# Substitutions in an antibody Fv directed at a Pseudomonas Rap1a domain protein

The target is a Rap1a immunity protein domain-containing protein from Pseudomonas.

Target sequence: MASAANYATCLLDKLPGVENQAATTAAVVMCEADYPGGMAKVPQGDSRGVFASYRSGSECTLEKSRDTRFVRAVQLISSACHRLYDQPQPPTRKPDLFDEFNIKP

Starting Fv, numbered sequentially along each chain: VH: QVQLVQSGAEVKKPGSSVKVSCKASGYTFTDYDINWVRQAPGQGLEWMGWIIIRDDLAYYNPKFKGRVTITADKSTSTAYMELSSLRSEDTAVYYCARTTLNSMMGYWGQGTTVTVSS VL: DIVMTQSPDSLAVSLGERATINCRSSQSLLDAPGINALEWYQQKPGQPPKLLIYKASNRFSGVPDRFSGSGSGTDFTLTISSLQAEDVAVYYCFHILAIPLTFGGGTKVEIK

Structure prediction before any mutation:
């Protein structure tokens, strides 16, 4: 169901549409500061539900990545979207494509 | 072990299209992305595009002006790059390359030579 | 587009000596605090490229300790501390900050 703001919702609020790398960097720094522990603290499927904005992580990614060409922003949007909107599944650690935000198991 | 096996050499006429395949094995295909890079004889490397396999979402180098299409078939773990309206300057070796956890192109296919001549 | 400029175009180094390759980007490659979106690739004749360095300074798995990357922002260096015969190759820097991703022009390293 919808829940409180977290690292993933922070990224999806700030990263879509960024026009330069400084804005991308600032957004990530702010989200890390506001939500210590990062993606590891975000429950899988946290934004799913009857009133969810997206049916899947891929639908979310397509919509949220539409207007950005910064690789890190695209990959963070995808990671956040899949974390929030994919169905919960048995514990599987799919590491981020880039590990700069990797949380040790 | 991670392997990317590409289709064989192609000889093409100007104005035609070529579709190069890149069959992945040794890992879960949807967990990583694929880049396409080319290299003309005696020249440097040129990035063509990248596909996020999980999302079926591709990004392209604008230099190719819509002549390149990158796709994937999840059921066969195979990525494809199609280049249309071929010109002699498209003669090159074409590589696919998989992302790693930390990098864009950690595992590379063997290359596919495409020769465009009349 | 971000332009990647390598120097020198070619370099001859005696076995066991230090080789230094420079790469400069037309824009800062800082992707996060302390993280640069810069990779180094090695390509030996007749072979596909191989990843050497990611995030400007991290060696990829299996890359010998004699390879190191340094620099930040717009100026980067690949260093081979003690050149070996098998290090004869062309070396490319590559940025992964924004589309399009672009390579430097390459630096050919040979034995003197």
């Amino acid at each position: 169901m919808a829940s409180a703001a977290n690292y993933a919702t922070c990224l999806l609020d700030k990263l879509p549409g960024v026009e330069n790398q400084a804005a991308t960097t600032a957004a990530v720094v702010m989200c890390e500061a506001d939500y210590p522990g990062g993606m590891a603290k975000v429950p899988q499927g946290d934004s799913r539900g009857v009133f969810a904005s997206y049916r899947s992580g891929s639908e979310c990614t397509l919509e949220k990545s539409r207007d950005t060409r910064f690789v890190r922003a695209v990959q963070l949007i995808s990671s956040a979207c899949h974390r929030l909107y994919d169905q919960p599944q048995p514990p599987t650690r799919k590491p981020d494509l880039f590990d700069e935000f990797n949380i040790k198991p | 072990q991670v392997q990317l096996v590409q289709s064989g050499a192609e000889v093409k006429k100007p104005g035609s299209s070529v579709k190069v395949s890149c069959k992945a094995s040794g890992y879960t295909f949807t967990d990583y992305d694929i880049n396409w890079v080319r290299q003309a004889p005696g020249q440097g490397l040129e990035w063509m595009g990248w596909i996020i396999i999980r999302d079926d979402l591709a990004y392209y180098n604008p230099k190719f002006k819509g002549r390149v299409t990158i796709t994937a078939d999840k059921s066969t773990s195979t990525a494809y790059m199609e280049l249309s309206s071929l010109r002699s300057e498209d003669t090159a070796v074409y590589y696919c390359a998989r992302t790693t956890l930390n990098s864009m192109m950690g595992y590379w296919g063997q290359g596919t030579t495409v020769t465009v001549s009349s | 587009d971000i332009v990647m400029t390598q120097s020198p175009d070619s370099l001859a180094v005696s076995l066991g000596e230090r080789a230094t390759i420079n790469c400069r980007s037309s824009q800062s490659l800082l992707d996060a605090p302390g993280i640069n979106a810069l990779e180094w690739y090695q390509q030996k004749p007749g072979q596909p490229p191989k990843l050497l360095i990611y995030k400007a300074s991290n060696r990829f798995s299996g890359v010998p300790d004699r390879f190191s990357g340094s620099g930040s922002g717009t100026d980067f260096t690949l260093t081979i501390s003690s050149l070996q015969a098998e290090d004869v190759a062309v070396y490319y820097c590559f940025h992964i900050l924004a589309i399009p991703l672009t390579f430097g022009g390459g630096t050919k390293v040979e034995i003197k």

None of these antibodies has been made or assayed, so all structures and binding effects are computed predictions.

## Trial 1: H:Y32I + L:I99N

Predicted binding is much weaker with H:Y32I + L:I99N (H: marks the heavy chain and L: the light, while target residues have no prefix). In CDR-L3, L:I99 rests against R69 and holds it through backbone hydrogen bonds, whereas H:Y32 in CDR-H1 has no lasting contact. The variant cannot be placed reliably on the target, leaving the cause unresolved. The starting Fv remains the parent sequence.

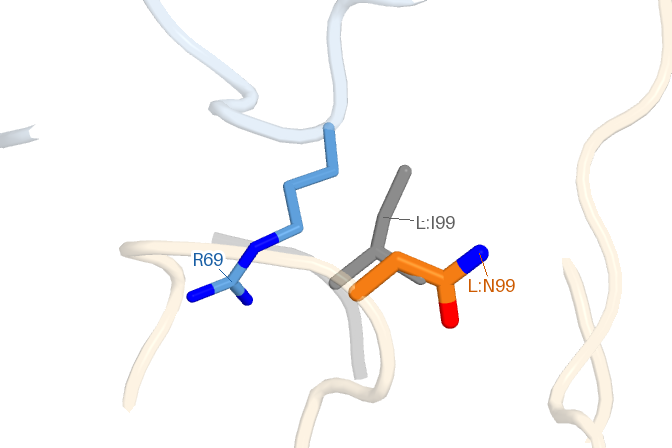
L:I99N is shown beside R69, with the old side chain gray, the new one orange and the target blue. Throughout, dashed lines are the polar contacts of just the one model drawn; the text follows the consensus of the predictions, so the two can differ.

## Trial 2: L:I96L + L:A98E

The CDR-L3 pair L:I96L + L:A98E is predicted to impair binding. Glutamate keeps the alanine's contact with F70 and adds a salt bridge to R69, while either isomer at L:96 only grazes V71. These contacts do not explain the loss, although an ion pair may fail to repay the cost of stripping water from its charges.

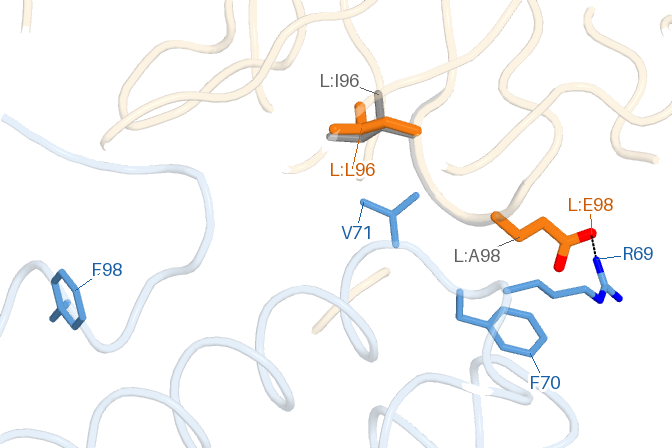
L:A98E and L:I96L appear with target residues R69, F70, V71 and F98.

## Trial 3: L:I96Y + L:I99V

With L:I96Y + L:I99V, predicted affinity is higher. Valine, one carbon smaller than isoleucine, gives up the packing against R69 but preserves the backbone hydrogen bonds. Tyrosine at L:96 touches V71 as lightly as its predecessor. No new contact accounts for the gain, and both substitutions enter the parent sequence.

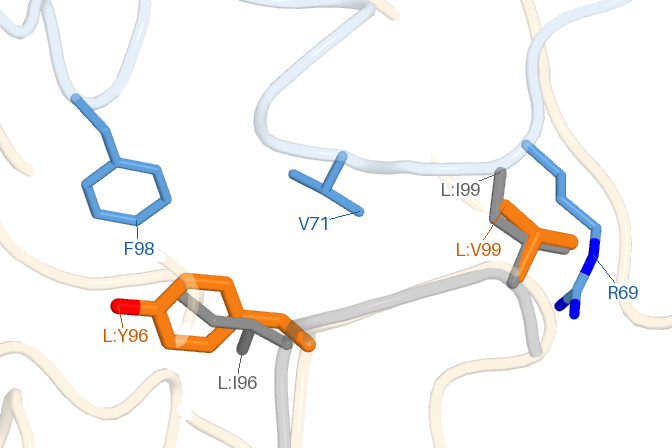
L:I99V and L:I96Y are drawn with target residues R69, V71 and F98.

## Trial 4: H:R54L + H:L101D

The combination H:R54L + H:L101D is predicted to be harmless but brings no advantage. In CDR-H2, leucine loses the arginine's hydrogen bond to H82, yet still lies against that ring, keeps the backbone bond to S58 and reaches R93. In CDR-H3, aspartate meets K94 where leucine had no regular partner, and L:D31 gains a hydrogen bond to Q21. Gains and losses may cancel, and the parent sequence stands.

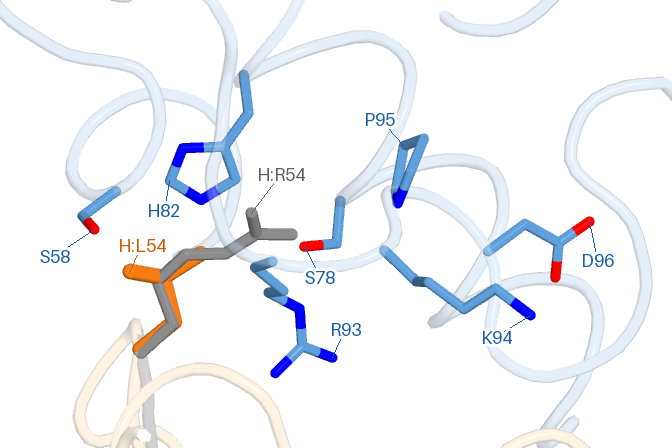
H:R54L is shown among target residues including S58, H82, R93 and K94.

## Trial 5: H:R54L + L:Y96D

The modelled interaction gets weaker with H:R54L + L:Y96D. Leucine again forfeits the hydrogen bond to H82. The Fv shifts, H:D55 loses its packing against S58, and L:D31 gains a backbone bond to T25. Aspartate at L:96, like tyrosine, only brushes V71. Since H:R54L is tolerated in trial 4, a charge beside this nonpolar residue is a plausible but unproven cause.

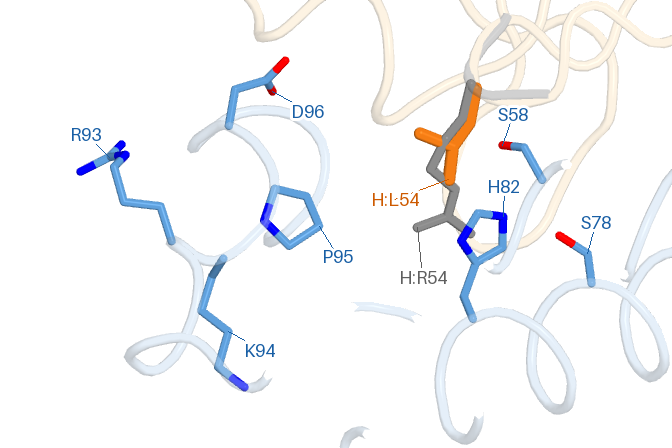
H:R54L appears with target residues including S58, S78 and H82.

## Trial 6: H:L101G + H:M104F

In CDR-H3, H:L101G + H:M104F is predicted to improve binding. Neither old residue has a persistent contact in the parent sequence. Phenylalanine now settles against V71, glycine skims N102 and I103, and the repositioned Fv brings L:V99 against R69. An aromatic ring suits the nonpolar valine, and glycine may let the loop adjust, but their contributions cannot be separated. Both are carried forward.

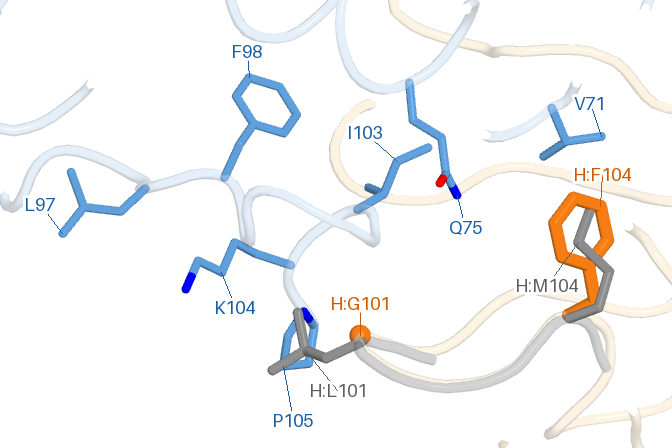
H:L101G and H:M104F are shown with target residues including V71, Q75 and I103.

## Trial 7: H:R54H + H:G101F

Predicted affinity is lower for H:R54H + H:G101F. Histidine stays against H82 but loses the hydrogen bonds to both H82 and S58. Phenylalanine merely exchanges the glycine's faint contacts for others with target L97 and D99. As the Fv moves, L:D31 gains contacts with Q21 and R72, and L:V99 loses its packing against R69. The missing hydrogen bonds and poorly buried ring may both contribute.

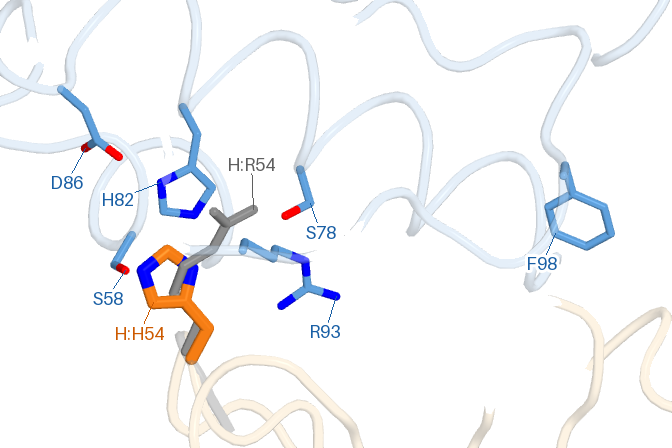
H:R54H is drawn with target residues including S58, S78, H82 and D86.

## Trial 8: H:Y32V + H:L57F

The pair H:Y32V + H:L57F is predicted to be harmful. Neither residue at H:32 engages the target steadily, and phenylalanine at H:57 in CDR-H2 meets L62 just as leucine does. A shift brings L:D31 against R72. The contacts offer no clear explanation, though a β-branched residue at H:32 also features in trial 1 and might disturb the loop.

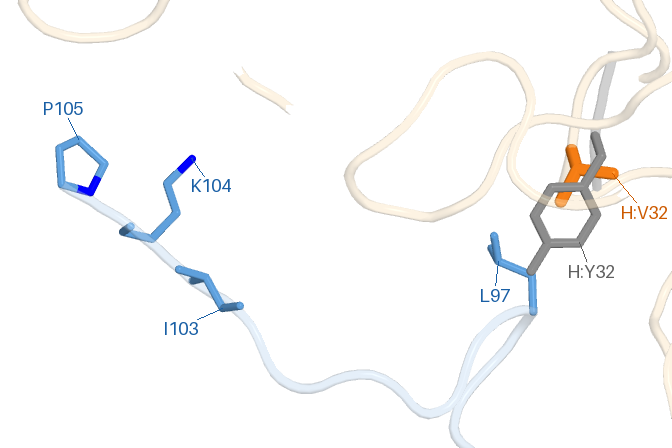
H:Y32V appears with target residues L97, I103, K104 and P105.

## Trial 9: H:G101L + L:V99I

Restoring two starting residues through H:G101L + L:V99I makes predicted binding weaker. The Fv shifts, and leucine lacks even the glycine's light contact with N102 and I103. Isoleucine makes the same contacts with R69 as valine. Because H:F104 is still present, at least one of the two smaller residues appears to matter in its own right.

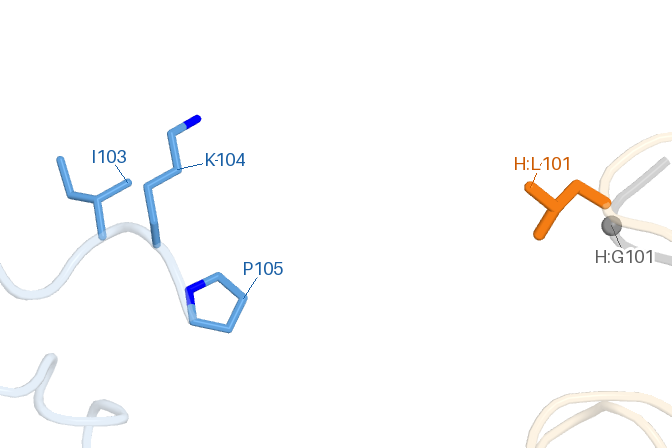
H:G101L is shown with target residues I103, K104 and P105.

## Trial 10: H:R54M + H:D55L

The modelled interaction gets far weaker with H:R54M + H:D55L. In the parent sequence, H:D55 hydrogen-bonds to S58, S78 and H82 and sits against S58 and T61, while H:R54 also bonds to S58 and H82. The variant has no dependable binding geometry. Its nonpolar side chains probably cannot satisfy this cluster of hydroxyl and imidazole groups. The tolerance of H:R54L in trial 4 suggests, without proving, that the aspartate is the greater loss.

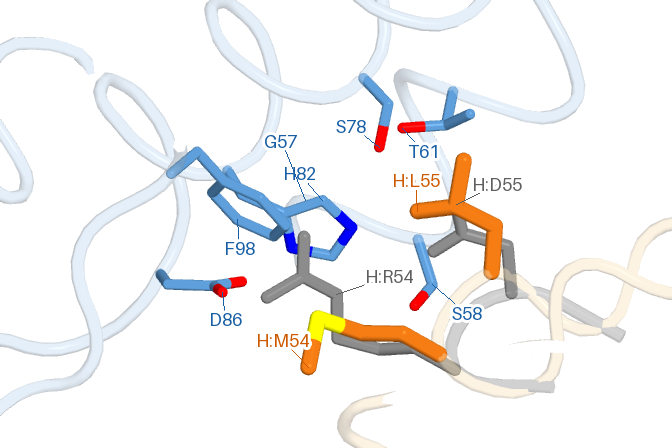
H:D55L and H:R54M are overlaid on the earlier pose, with target residues including S58, T61, S78 and H82.

## Trial 11: L:L97V + L:L101M

Predicted affinity is essentially unchanged by L:L97V + L:L101M in CDR-L3. Valine keeps the contact with Q21 and the main-chain hydrogen bond to V71, and also meets F70. Methionine, like leucine, scarcely reaches V71. In the altered pose, L:D31 trades a backbone bond to Q21 for contact with R72, and L:V99 stops packing against R69. The preserved main-chain pairing may explain the tolerance. Neither substitution is kept.

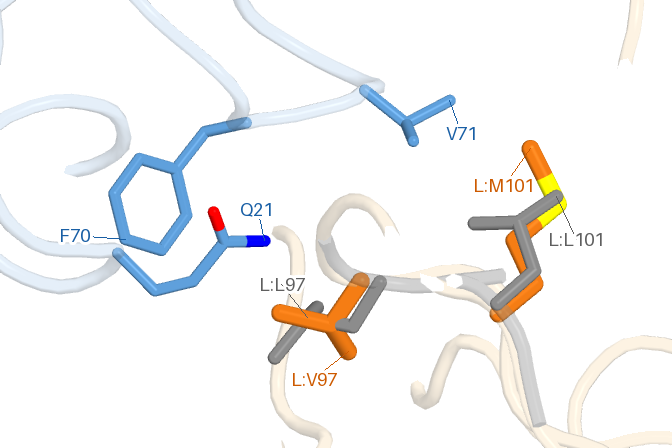
L:L97V and L:L101M are drawn with target residues Q21, F70 and V71.

## Trial 12: H:Y32F + H:G101E

H:Y32F + H:G101E leaves predicted binding about the same. H:32 has no stable contact with or without its hydroxyl. Glutamate brushes target L97 and F98 instead of N102 and I103, and a shift sets L:D31 against R72. The charge can probably stay hydrated at this margin of the interface. The parent sequence is retained.

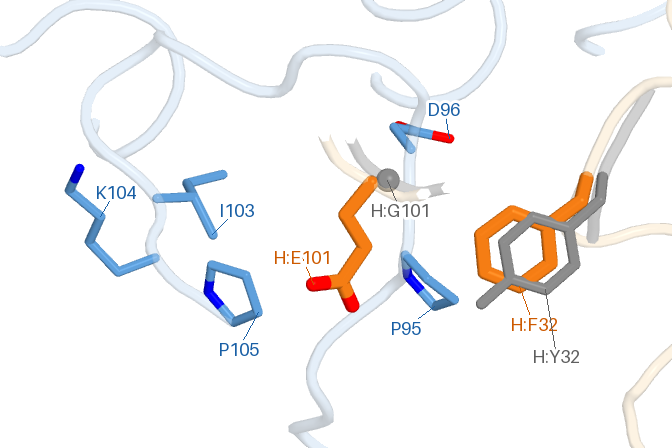
H:G101E and H:Y32F appear with target residues P95, D96 and I103 to P105.

## Trial 13: L:P33L + L:I35V

In CDR-L1, L:P33L + L:I35V is predicted to be helpful. Where neither old residue holds a steady contact, leucine now lies against R72 and valine touches it lightly. The Fv shifts so that L:A32 meets T24 and T25, and L:D31 packs against R72 while losing its backbone bond to Q21. Leucine suits the arginine's aliphatic stem, and removing proline may free the loop. Both substitutions join the parent sequence, their separate effects unknown.

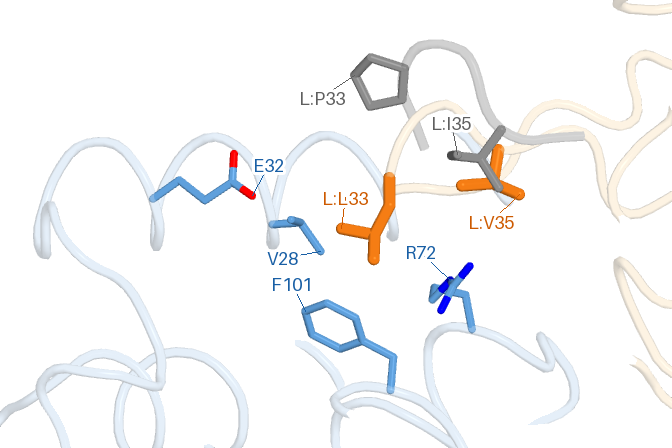
L:P33L and L:I35V are shown with target residues V28, E32, R72 and F101, the old binder overlaid on the new pose.

## Trial 14: L:L33P + L:V99I

The double reversion L:L33P + L:V99I is predicted to impair binding. Proline leaves R72 and only grazes T25. As the Fv moves, L:D31 loses its salt bridge to R72, L:A32 its contact with T24, and H:R54 its hydrogen bond to S78. Isoleucine adds packing against R69 and L:D31 regains its backbone bond to Q21, but these apparently do not compensate.

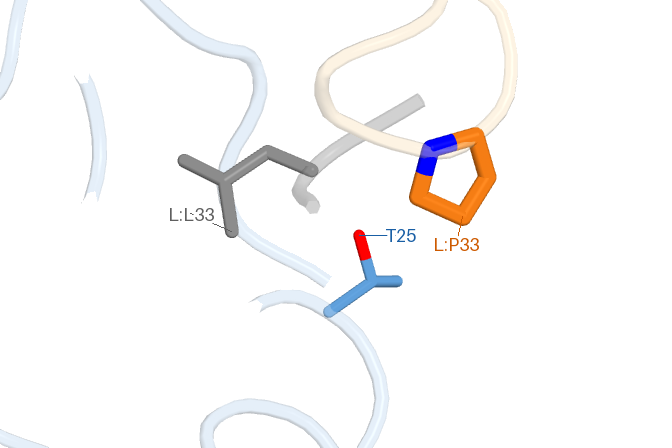
L:L33P appears beside target T25, with the old binder overlaid on the new pose.

## Trial 15: H:Y32R + H:G101E

The modelled interaction holds roughly steady with H:Y32R + H:G101E. Arginine, like tyrosine, finds no lasting partner. Glutamate skims target F101, whereas glycine in the current parent sequence skims F98 and D99. Both sites seem peripheral enough to accept a charge, and neither substitution is adopted.

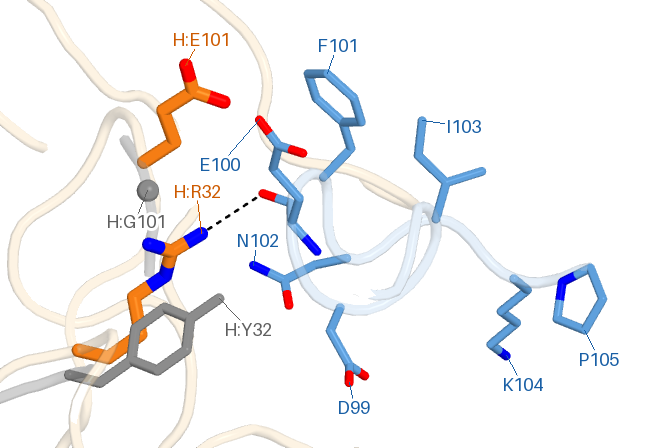
H:G101E and H:Y32R are drawn with target residues D99 to P105.

## The resulting design: H:L101G + H:M104F + L:P33L + L:I35V + L:I96Y + L:I99V

The best design comes from trial 13 and includes the substitutions of trials 3 and 6. Its predicted binding is much stronger than that of the starting Fv, and its interface is modelled with confidence.

Final sequence: VH: QVQLVQSGAEVKKPGSSVKVSCKASGYTFTDYDINWVRQAPGQGLEWMGWIIIRDDLAYYNPKFKGRVTITADKSTSTAYMELSSLRSEDTAVYYCARTTGNSFMGYWGQGTTVTVSS VL: DIVMTQSPDSLAVSLGERATINCRSSQSLLDALGVNALEWYQQKPGQPPKLLIYKASNRFSGVPDRFSGSGSGTDFTLTISSLQAEDVAVYYCFHYLAVPLTFGGGTKVEIK

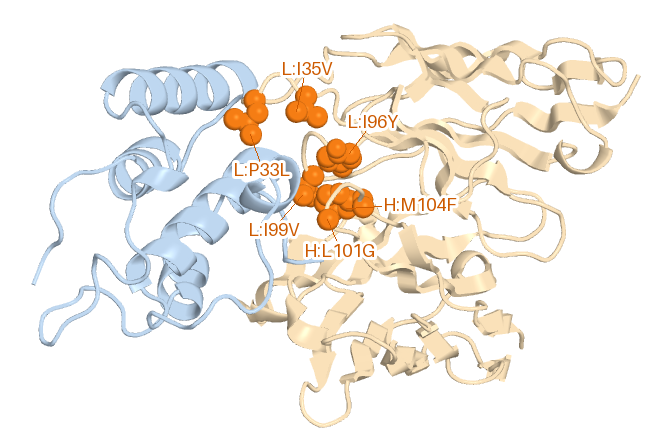
The whole final complex shows the target in pale blue, the binder in pale orange and the side chains that differ from the start as orange spheres.

## What the predictions favor

At the target's polar patch of S58, S78 and H82, the predictions favor hydrogen-bonding side chains, namely aspartate at H:55 and arginine at H:54. Leucine can be tolerated at H:54, but making both positions nonpolar is strongly disfavored.

The nonpolar surface calls for aromatic and aliphatic partners: H:W50 and H:F104 on V71, H:Y59 on V74, and H:L57 on L62. Alongside them, L:97 and L:99 pair their main chains with V71 and R69, with L:A98 against F70. Valine is the favored residue at L:99, as both pairs that restore isoleucine lower predicted affinity. Around R72, the preferred arrangement combines an acidic L:D31 with a hydrophobic L:L33, while the small L:A32 fits against T24, T25 and V28.

At the margin, H:101 accepts glycine or an acidic residue. The predictions caution against bulky hydrophobic residues there, β-branched residues at H:32, acids at L:96 or L:98, asparagine at L:99 and proline at L:33. Because every substitution is made as one of a pair, each of these single-position preferences remains an inference.